Biochemist: What is the target, and what are we starting from? I have these two sequences.
Target: MKTRFINAYRGNTFFLMNILKDLKDEDMMLSTGESNTIGWILGHITQSRGSLLKRFNKDVEIKEIEKNFERGAIKNRGLKVNLEETLNDFSSRGEMLAKTFEEFTDEDFNKDLGIPMPGGKSDVATVLAFLTWHETFHIGQIDLIKAACGKGGIK
Starting binder: GYSEEELKEMFGKYYEKVKNGNILQATIYRQIYVLEDYYEDLKKFVSEETIEEFYKLFEEALKAKTEEEKKEVVEKIISLQRKLFESLGWN

Co-folded model of the target and the binder:
């Protein structure tokens, strides 16, 4: 169980770094149709990693701007997001999660995290399955927006 | 850059399709693989009809050849993802 989530978070970091390596700060404003911007989605998944780390009692710096990315936050397409800074936070938090999971026993995955979940169950294993799926789809959204805006090698 | 074992863990049976492919293909196959790998957990939150619609749209994205075709299917995928997350309270 731990290996699945370690690989998911480290793999997602690697994937996102490759997607974003040829983009700049101004590209964080890109969106298509009714989508959120690339910058908001990056901030949102970075904030999600930070929130999860705090649930595991890890010492992680949460920045003021992250209030704009929380679940239920008011959408702000004009919000300026620093690409390098936010991606660095995403990457460092992914490594902190991976190192946290390396220390977990099977019992740790059964503990209740006390997070509201769609199915009502909030044990560690259930939360991580949902959050890695959620993060993976958001990374997919970033790449799809990039492609739709002519940045991702559509031509 | 990643080890073969790490890529196989990320992509499962789709590893052979993505190891020499472009990023967008890899991103699409990653989403397909996650839907398959997490299916038993996801069907507790997401209807089978919605999951099948994602599969259909991801396959359309892989087959799209023109810029207009790619943009149209990409916008459909993003719209469905947004609608799903809003219905789950995770927007």
């Amino acid at each position: 169980m731990k290996t699945r989530f370690i690989n998911a978070y480290r793999g997602n970091t690697f994937f996102l770094m490759n997607i974003l390596k040829d983009l700049k700060d101004e590209d964080m404003m890109l969106s298509t149709g009714e989508s959120n911007t690339i910058g908001w989605i990056l901030g949102h998944i970075t904030q999600s990693r930070g929130s999860l780390l705090k649930r595991f009692n890890k010492d992680v710096e949460i920045k003021e701007i992250e209030k704009n990315f929380e679940r239920g936050a008011i959408k702000n397409r004009g919000l300026k997001v620093n690409l390098e800074e936010t991606l660095n936070d995403f990457s460092s938090r992914g490594e902190m999660l991976a190192k946290t999971f390396e220390e977990f026993t099977d019992e740790d995955f059964n503990k209740d995290l006390g997070i509201p979940m769609p199915g009502g169950k909030s044990d560690v294993a259930t939360v991580l399955a949902f959050l890695t799926w959620h993060e993976t789809f958001h990374i997919g959204q970033i790449d799809l927006i990039k492609a739709a805006c002519g940045k991702g090698g559509i031509k | 850059g990643y080890s073969e074992e790490e890529l196989k863990e990320m992509f499962g049976k789709y590893y052979e399709k993505v190891k020499n492919g472009n990023i967008l293909q890899a991103t699409i196959y990653r989403q397909i693989y996650v839907l398959e790998d997490y299916y038993e957990d996801l069907k507790k939150f997401v209807s089978e009809e919605t999951i099948e619609e994602f599969y259909k749209l991801f396959e359309e994205a892989l087959k799209a050849k023109t810029e207009e075709e790619k943009k149209e299917v990409v916008e459909k995928i993003i719209s469905l993802q947004r609608k799903l997350f809003e219905s789950l309270g995770w927007n």

Structural biologist: The target is a DinB family protein from an Ignavibacteriales bacterium, and the sequence may be just one domain of it. DinB-family proteins are typically built around a bundle of four helices. The binder is a 91-residue minibinder, itself mostly helical.

Biochemist: Where does the binder sit?

Structural biologist: Mostly on target helices, with some loops at the edges. One patch is aromatic and greasy: the target's Phe130, Trp133 and Phe137, with Pro118 nearby. Phe15 offers another greasy surface, while Arg4, Asp143 and Gln141 add charge and polarity. The binder's helix 3, running from about Leu24 to Phe45, covers much of this, and its helix 5 covers much of the rest. Each mutant is compared with the baseline, the best design so far, and its mutations are kept only if it is predicted to bind better. The structures are models and the binding verdicts are predictions drawn from those modelled interfaces; nothing here is a measurement.

Biochemist: Can the L24I + Q81F mutant out-bind the baseline?

Structural biologist: No, it's predicted to fall short. Leu24, on helix 3, packs on the target's Asp143 and Ala147, and Ile24 keeps both contacts. Gln81, on helix 5, packs on Phe137 and Gln141 and hydrogen-bonds to Gln141. Phe81 keeps Phe137 and gains Trp133, but loses Gln141 altogether. A likely reason is that a phenyl ring can't replace that hydrogen bond, though the two mutations aren't separated here.

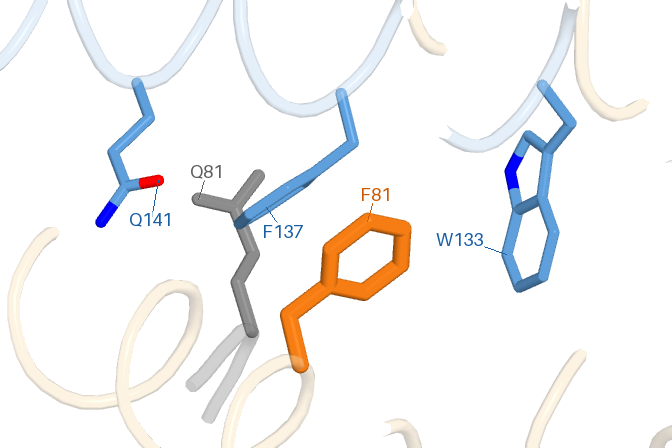
Close-up of Q81F with the target's Trp133, Phe137 and Gln141; the old side chain is gray, the new one orange and the target's residues blue. Only one of the repeated predictions is pictured each time, with dashes for its possible hydrogen bonds; the text counts only contacts that most of the models share.

Biochemist: What's L35A likely to do to binding?

Structural biologist: Likely diminish it. Leu35 sits mid-helix 3 and packs on the target's Phe137. Ala35 loses that contact and only grazes Trp133. The short side chain probably leaves greasy surface uncovered. The binder's Phe58 also loses its contact with Phe137 in this model.

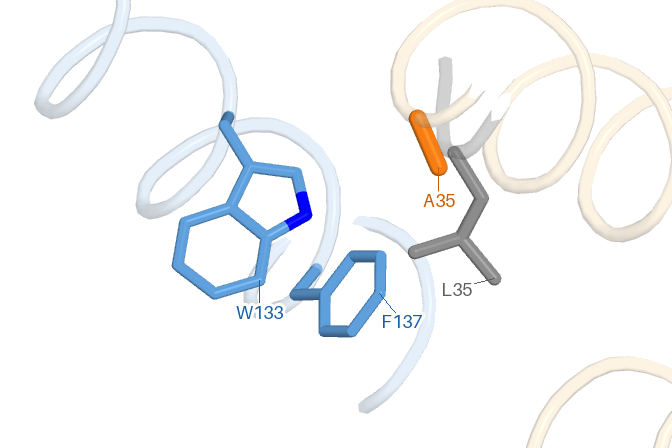
Close-up of L35A with the target's Trp133 and Phe137.

Biochemist: What does A26G do to the binder's affinity for the target?

Structural biologist: It's predicted to lower it. Ala26, on helix 3, packs on the target's Phe15, and Gly26 hardly reaches it. Glycine has no side chain to offer a greasy ring, which may be part of the loss. The binder's Asp37 also loses its backbone hydrogen bond to Arg4.

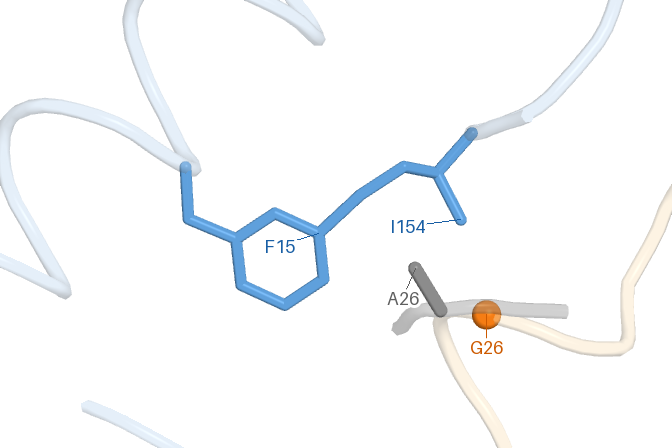
Close-up of A26G with the target's Phe15 and Ile154.

Biochemist: If you have time, could you check for me whether T27V + E67M gives the target a stronger partner than the baseline?

Structural biologist: No, a weaker one, by prediction. Thr27, on helix 3, packs on the target's Gly140 and Asp143 and hydrogen-bonds to Asp143. Val27 still packs on Asp143 and picks up Leu144, but its side chain can't hydrogen-bond, which plausibly costs something beside a charged residue. Residue 67, on helix 5, has no steady target contact before or after, so the contacts give E67M no clear role.

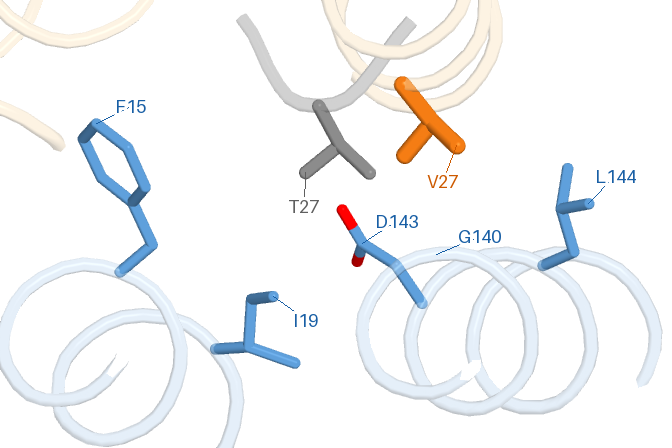
Close-up of T27V with the target's Phe15, Ile19, Gly140, Asp143 and Leu144.

Biochemist: Is V46I an upgrade over the baseline for binding?

Structural biologist: Yes, it's a predicted upgrade, so Ile46 joins the baseline. Residue 46 is in the loop just after helix 3. Both Val46 and Ile46 pack on the target's Trp133. Isoleucine is larger by one carbon, so it may simply cover more of that big aromatic surface. The binder's Gly89 also gains a backbone hydrogen bond to Arg71.

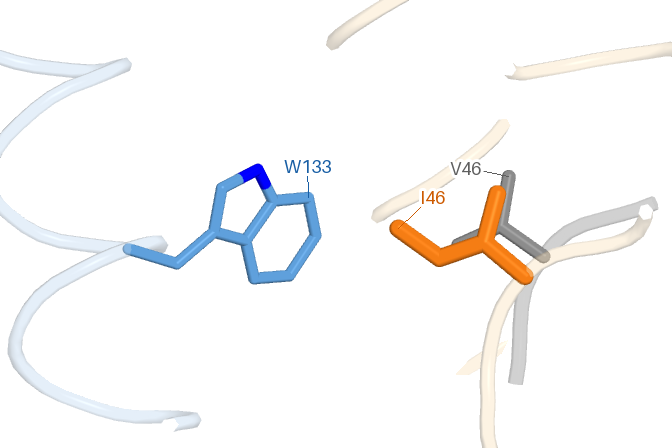
Close-up of V46I with the target's Trp133.

Biochemist: Can the Y38F mutant out-bind the baseline?

Structural biologist: No, the prediction has it falling short. Tyr38, on helix 3, packs on the target's Arg4, Ala129 and Thr132 and hydrogen-bonds to Thr132. Phe38 keeps all that packing and even adds Phe5, but the hydrogen bond is gone. Since the mutation removes only a hydroxyl, losing that polar contact is the likeliest explanation.

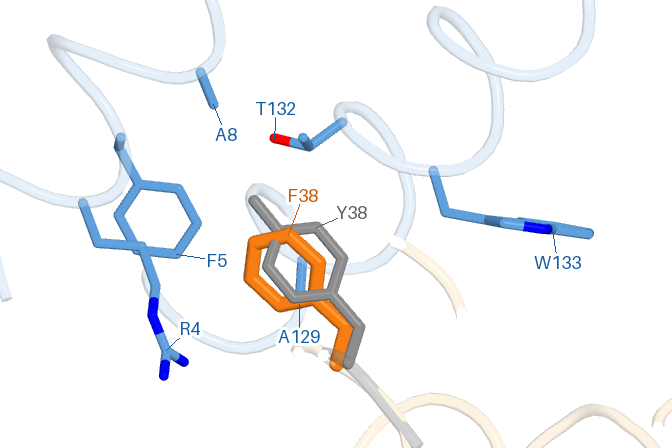
Close-up of Y38F with the target's Arg4, Phe5, Ala8, Ala129, Thr132 and Trp133.

Biochemist: What's D41E + F45Y likely to do to binding?

Structural biologist: Likely enhance it, and both mutations are carried forward. They sit one turn apart near the end of helix 3. Asp41 packs on the target's Ala129; Glu41 keeps that contact and forms a salt bridge with Arg4. Phe45 packs on Pro118 and Phe130, and Tyr45 adds Thr126. The longer acidic side chain reaching a positive charge is a sensible reason for the gain, but the mutations were made together, so Tyr45 may contribute too.

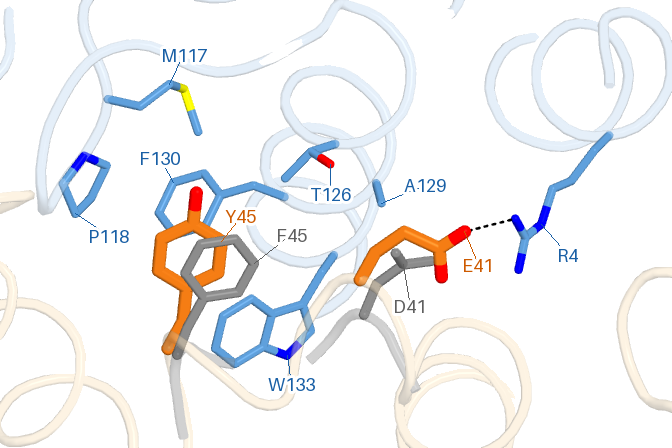
Close-up of D41E and F45Y with the target's Arg4, Met117, Pro118, Thr126, Ala129, Phe130 and Trp133.

Biochemist: What does L24N + Q81Y do to the binder's affinity for the target?

Structural biologist: It's predicted to lower it a great deal. Leu24 packs on the target's Asp143, whereas Asn24 manages only a glancing touch on Ile154. Tyr81 loses the packing and hydrogen bond Gln81 makes with Gln141, and gains Trp133, much as Phe81 did. Losing a greasy side chain and a hydrogen bond together may explain the size of the drop, but not how it divides between them.

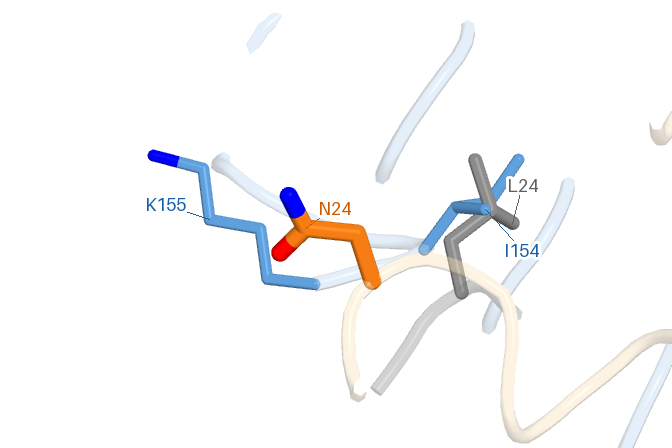
Close-up of L24N with the target's Ile154 and Lys155, the old binder laid onto the new pose.

Biochemist: If you have time, could you check for me whether A26V + Q31L gives the target a stronger partner than the baseline?

Structural biologist: No, it's expected to be a weaker one. In this baseline Ala26 only grazes the target's Phe15, and Val26 does no better. Gln31, also on helix 3, packs on Thr136 and Phe137; Leu31 keeps both and adds Gly140. So the contacts at the mutated positions don't explain the loss. Elsewhere, the binder's Phe11 and Ile23 both lose Phe15, so the added bulk may have disturbed the packing there.

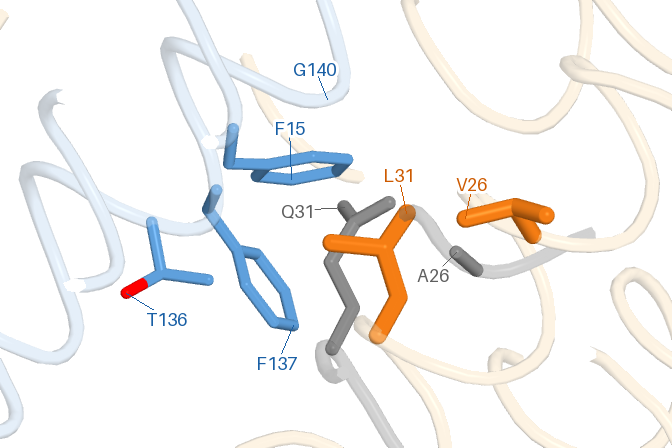
Close-up of A26V and Q31L with the target's Phe15, Thr136, Phe137 and Gly140.

Biochemist: Is L42E + E75F an upgrade over the baseline for binding?

Structural biologist: No, it's a predicted downgrade. Leu42, on helix 3, packs on the target's Trp133, and Glu42 has no steady contact at all. Glu75, on helix 5, hydrogen-bonds to Thr32 and to the backbone of Gly33; Phe75 merely brushes Thr32. The likely problem is that each new side chain has the wrong polarity for its spot: a charge where grease was, and grease where hydrogen bonds were.

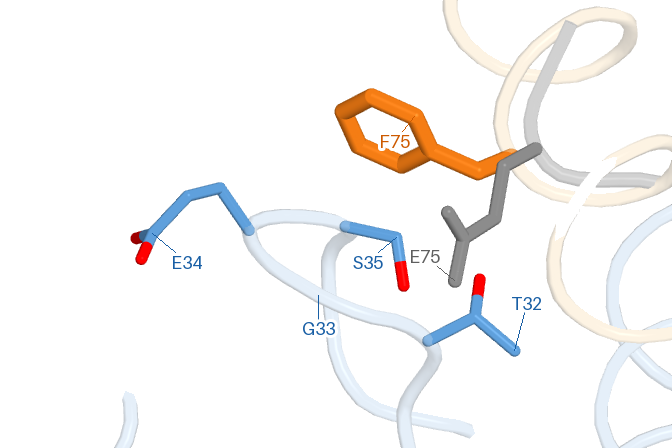
Close-up of E75F with the target's Thr32, Gly33, Glu34 and Ser35.

Biochemist: Can the I23L + Y45F + E67K mutant out-bind the baseline?

Structural biologist: No, it's predicted to fall short. Ile23, on helix 3, packs on the target's Phe15 and Ile154; Leu23 keeps Phe15 and trades Ile154 for Asn18 and Ile19. Phe45 keeps all of Tyr45's packing, on Pro118, Thr126 and Phe130. Lys67 gains Gly150, where Glu67 only grazed Ala147. With three mutations at once and few contacts lost, I can't say which one hurts.

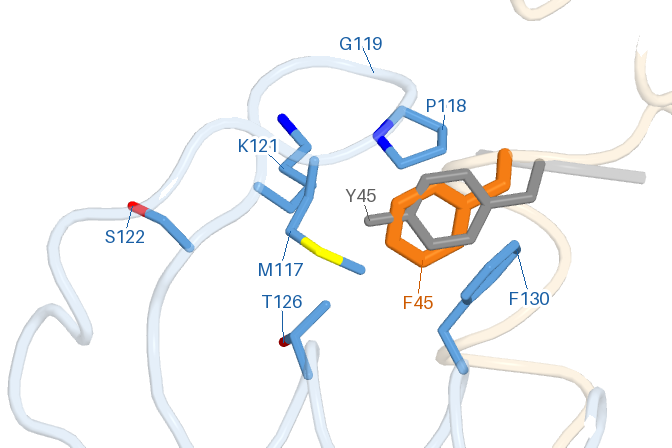
Close-up of Y45F with the target's Met117, Pro118, Gly119, Lys121, Ser122, Thr126 and Phe130.

Biochemist: What's Y2F + I46Y + F85L likely to do to binding?

Structural biologist: Likely enhance it, so all three enter the baseline. Tyr2, in the loop at the start of the chain, packs on the target's Gly11 and hydrogen-bonds to the backbones of Asn7 and Gly11. Phe2 gives up those bonds but packs on Arg10, Gly11 and Phe14. Tyr46 still packs on Trp133, as Ile46 did. Leu85, on helix 5, keeps Trp133 and His134 but loses Phe137. Wider greasy packing by Phe2 and a larger side chain on Trp133 could both help, but the mutant doesn't tell us which mutation matters.

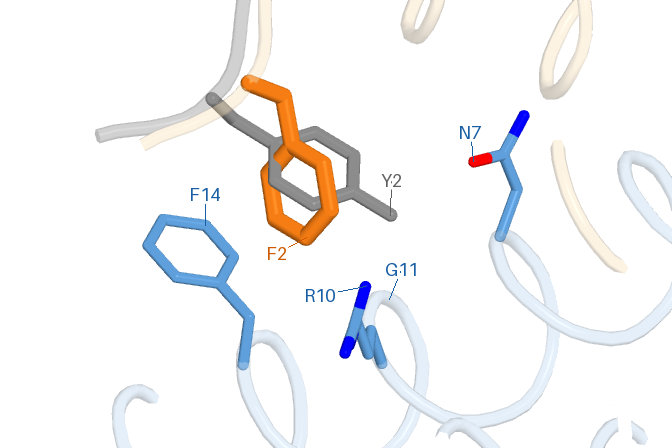
Close-up of Y2F with the target's Asn7, Arg10, Gly11 and Phe14.

Biochemist: What does Y46V do to the binder's affinity for the target?

Structural biologist: It's predicted to lower it sharply. Tyr46 packs on the target's Trp133, while Val46 has no steady contact. This is a single mutation, so it does isolate the position: in this baseline, Tyr46 is expected to matter a lot. Valine is probably too small to hold on to the tryptophan here, although it did touch it in the starting design.

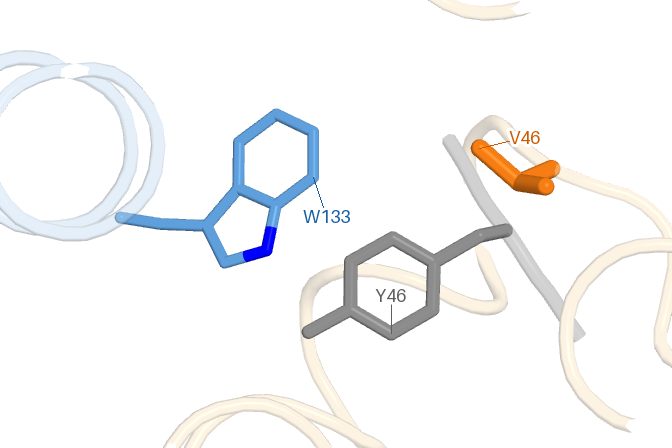
Close-up of Y46V with the target's Trp133.

Biochemist: If you have time, could you check for me whether Y38L + E41F gives the target a stronger partner than the baseline?

Structural biologist: No, a far weaker one, by prediction. Tyr38 packs on the target's Arg4, Phe5, Ala129 and Thr132. Leu38 keeps Arg4 and gains Trp133, but loses the other three. Phe41 still packs on Ala129 and adds Ala125, yet it has no charge, so Glu41's salt bridge with Arg4 is gone. That loss is a plausible part of the drop, shared in some unknown measure with the missing tyrosine.

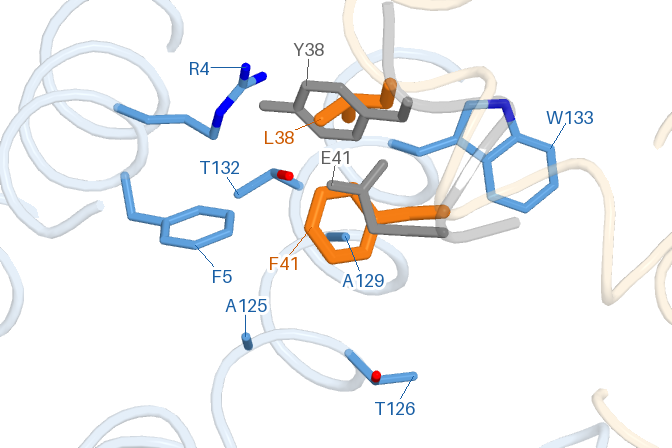
Close-up of Y38L and E41F with the target's Arg4, Phe5, Ala125, Thr126, Ala129, Thr132 and Trp133.

Biochemist: Is K44N + Y46I an upgrade over the baseline for binding?

Structural biologist: No, it's a steep predicted downgrade. Lys44, near the end of helix 3, only grazes the target's Pro118, Gly119 and Lys121, and Asn44 has no steady contact. Ile46 still packs on Trp133, as Tyr46 does. Losing the larger aromatic side chain may be what costs most, given how Y46V fared, but K44N came along with it and could share the blame.

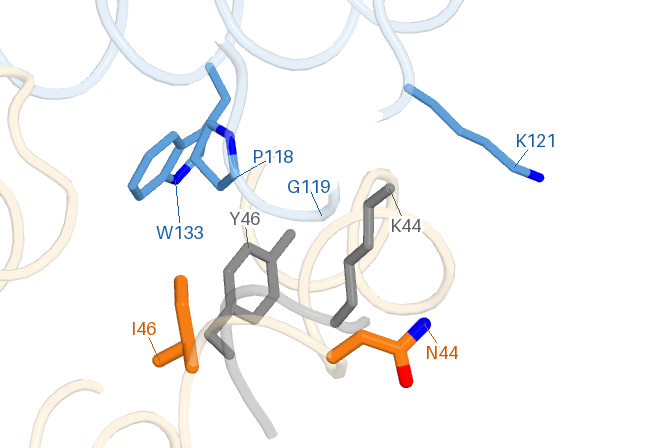
Close-up of K44N and Y46I with the target's Pro118, Gly119, Lys121 and Trp133.

Biochemist: Can the L42F mutant out-bind the baseline?

Structural biologist: No, it's predicted to fall short. Leu42 packs on the target's Ala129, Phe130 and Trp133. Phe42 keeps the first two but loses Trp133. The bulkier ring probably fits this spot less well than leucine, even though it is just as greasy. The binder's Asp37 also loses its backbone hydrogen bond to Arg4.

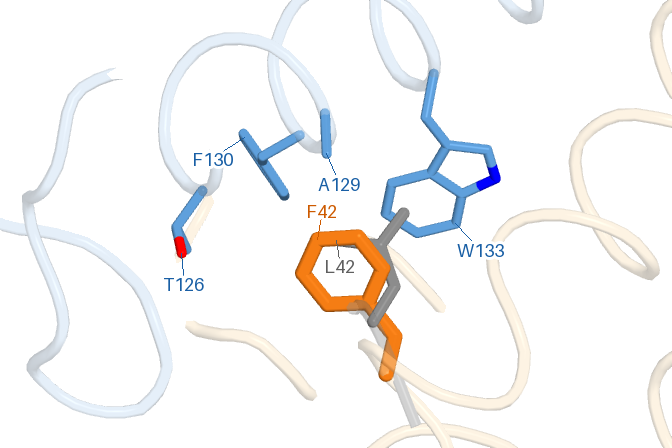
Close-up of L42F with the target's Thr126, Ala129, Phe130 and Trp133.

Biochemist: What's F54M likely to do to binding?

Structural biologist: Likely diminish it, and by a wide margin. Phe54, on helix 4, packs on the target's Phe137, and so does Met54, so the contact itself doesn't explain the size of the loss. Methionine is greasy but not aromatic, which may make it a poorer partner for a phenylalanine. Around it, the binder's Gln31 loses Thr136 and Ile23 loses Asn18.

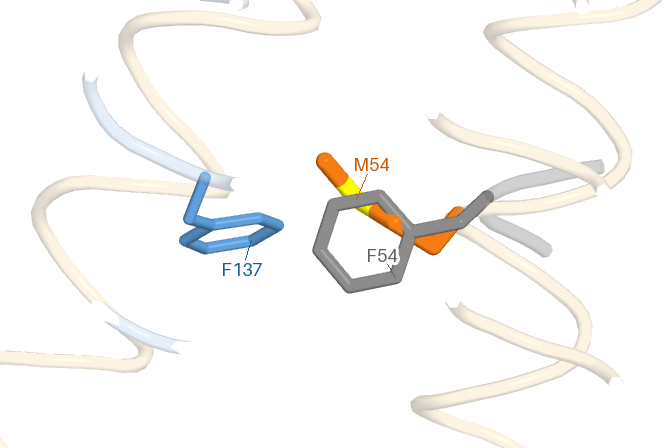
Close-up of F54M with the target's Phe137.

Biochemist: So which design comes out on top?

Structural biologist: The one carrying Y2F, D41E, F45Y, V46Y and F85L. It is predicted to bind far better than the starting design, and its modelled interface is a confident one, though whether it binds in reality is unknown.
Final binder: GFSEEELKEMFGKYYEKVKNGNILQATIYRQIYVLEDYYEELKKYYSEETIEEFYKLFEEALKAKTEEEKKEVVEKIISLQRKLLESLGWN

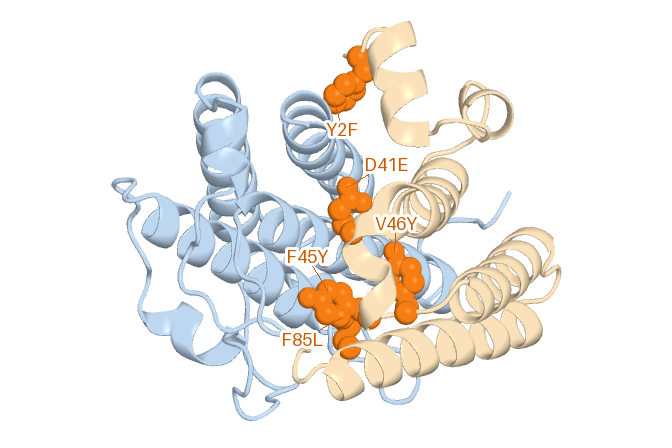
The whole final complex, with the target pale blue, the binder pale orange, and the side chains that differ from the start shown as orange spheres.

Biochemist: What does this target want from a binder, then?

Structural biologist: The predictions favor greasy side chains of the right size over the target's Trp133 and Phe137. On the binder, that means leucine at 35 and 42, phenylalanine at 54 and tyrosine at 46. Trimming 35 to alanine, enlarging 42 to phenylalanine, or swapping the aromatics at 54 or 46 for methionine or valine is predicted to cost binding.

Biochemist: And the polar positions?

Structural biologist: Around the target's Arg4, they favor tyrosine at 38, whose hydroxyl seems to count, and probably glutamate at 41, long enough for a salt bridge. Gln81 suits the target's Gln141: both aromatic replacements came out worse, though each was paired with a change at 24. Thr27 facing Asp143 and Glu75 facing Thr32 and Gly33 also look worth keeping, with the same caution about paired mutations.

Biochemist: Which positions are less certain?

Structural biologist: Alanine at 26 looks best near Phe15, since glycine is predicted to be worse and valine was worse alongside Q31L. Leucine at 24 beats asparagine and isoleucine only in paired tests. Phe2, Tyr45 and Leu85 belong to the best design, but none was tested alone. What to avoid, then, is a charge or a short side chain against the aromatic patch, and a purely greasy side chain where the binder already makes a hydrogen bond or salt bridge. Phe2 is a possible exception, as it gave up hydrogen bonds in a mutant that still improved.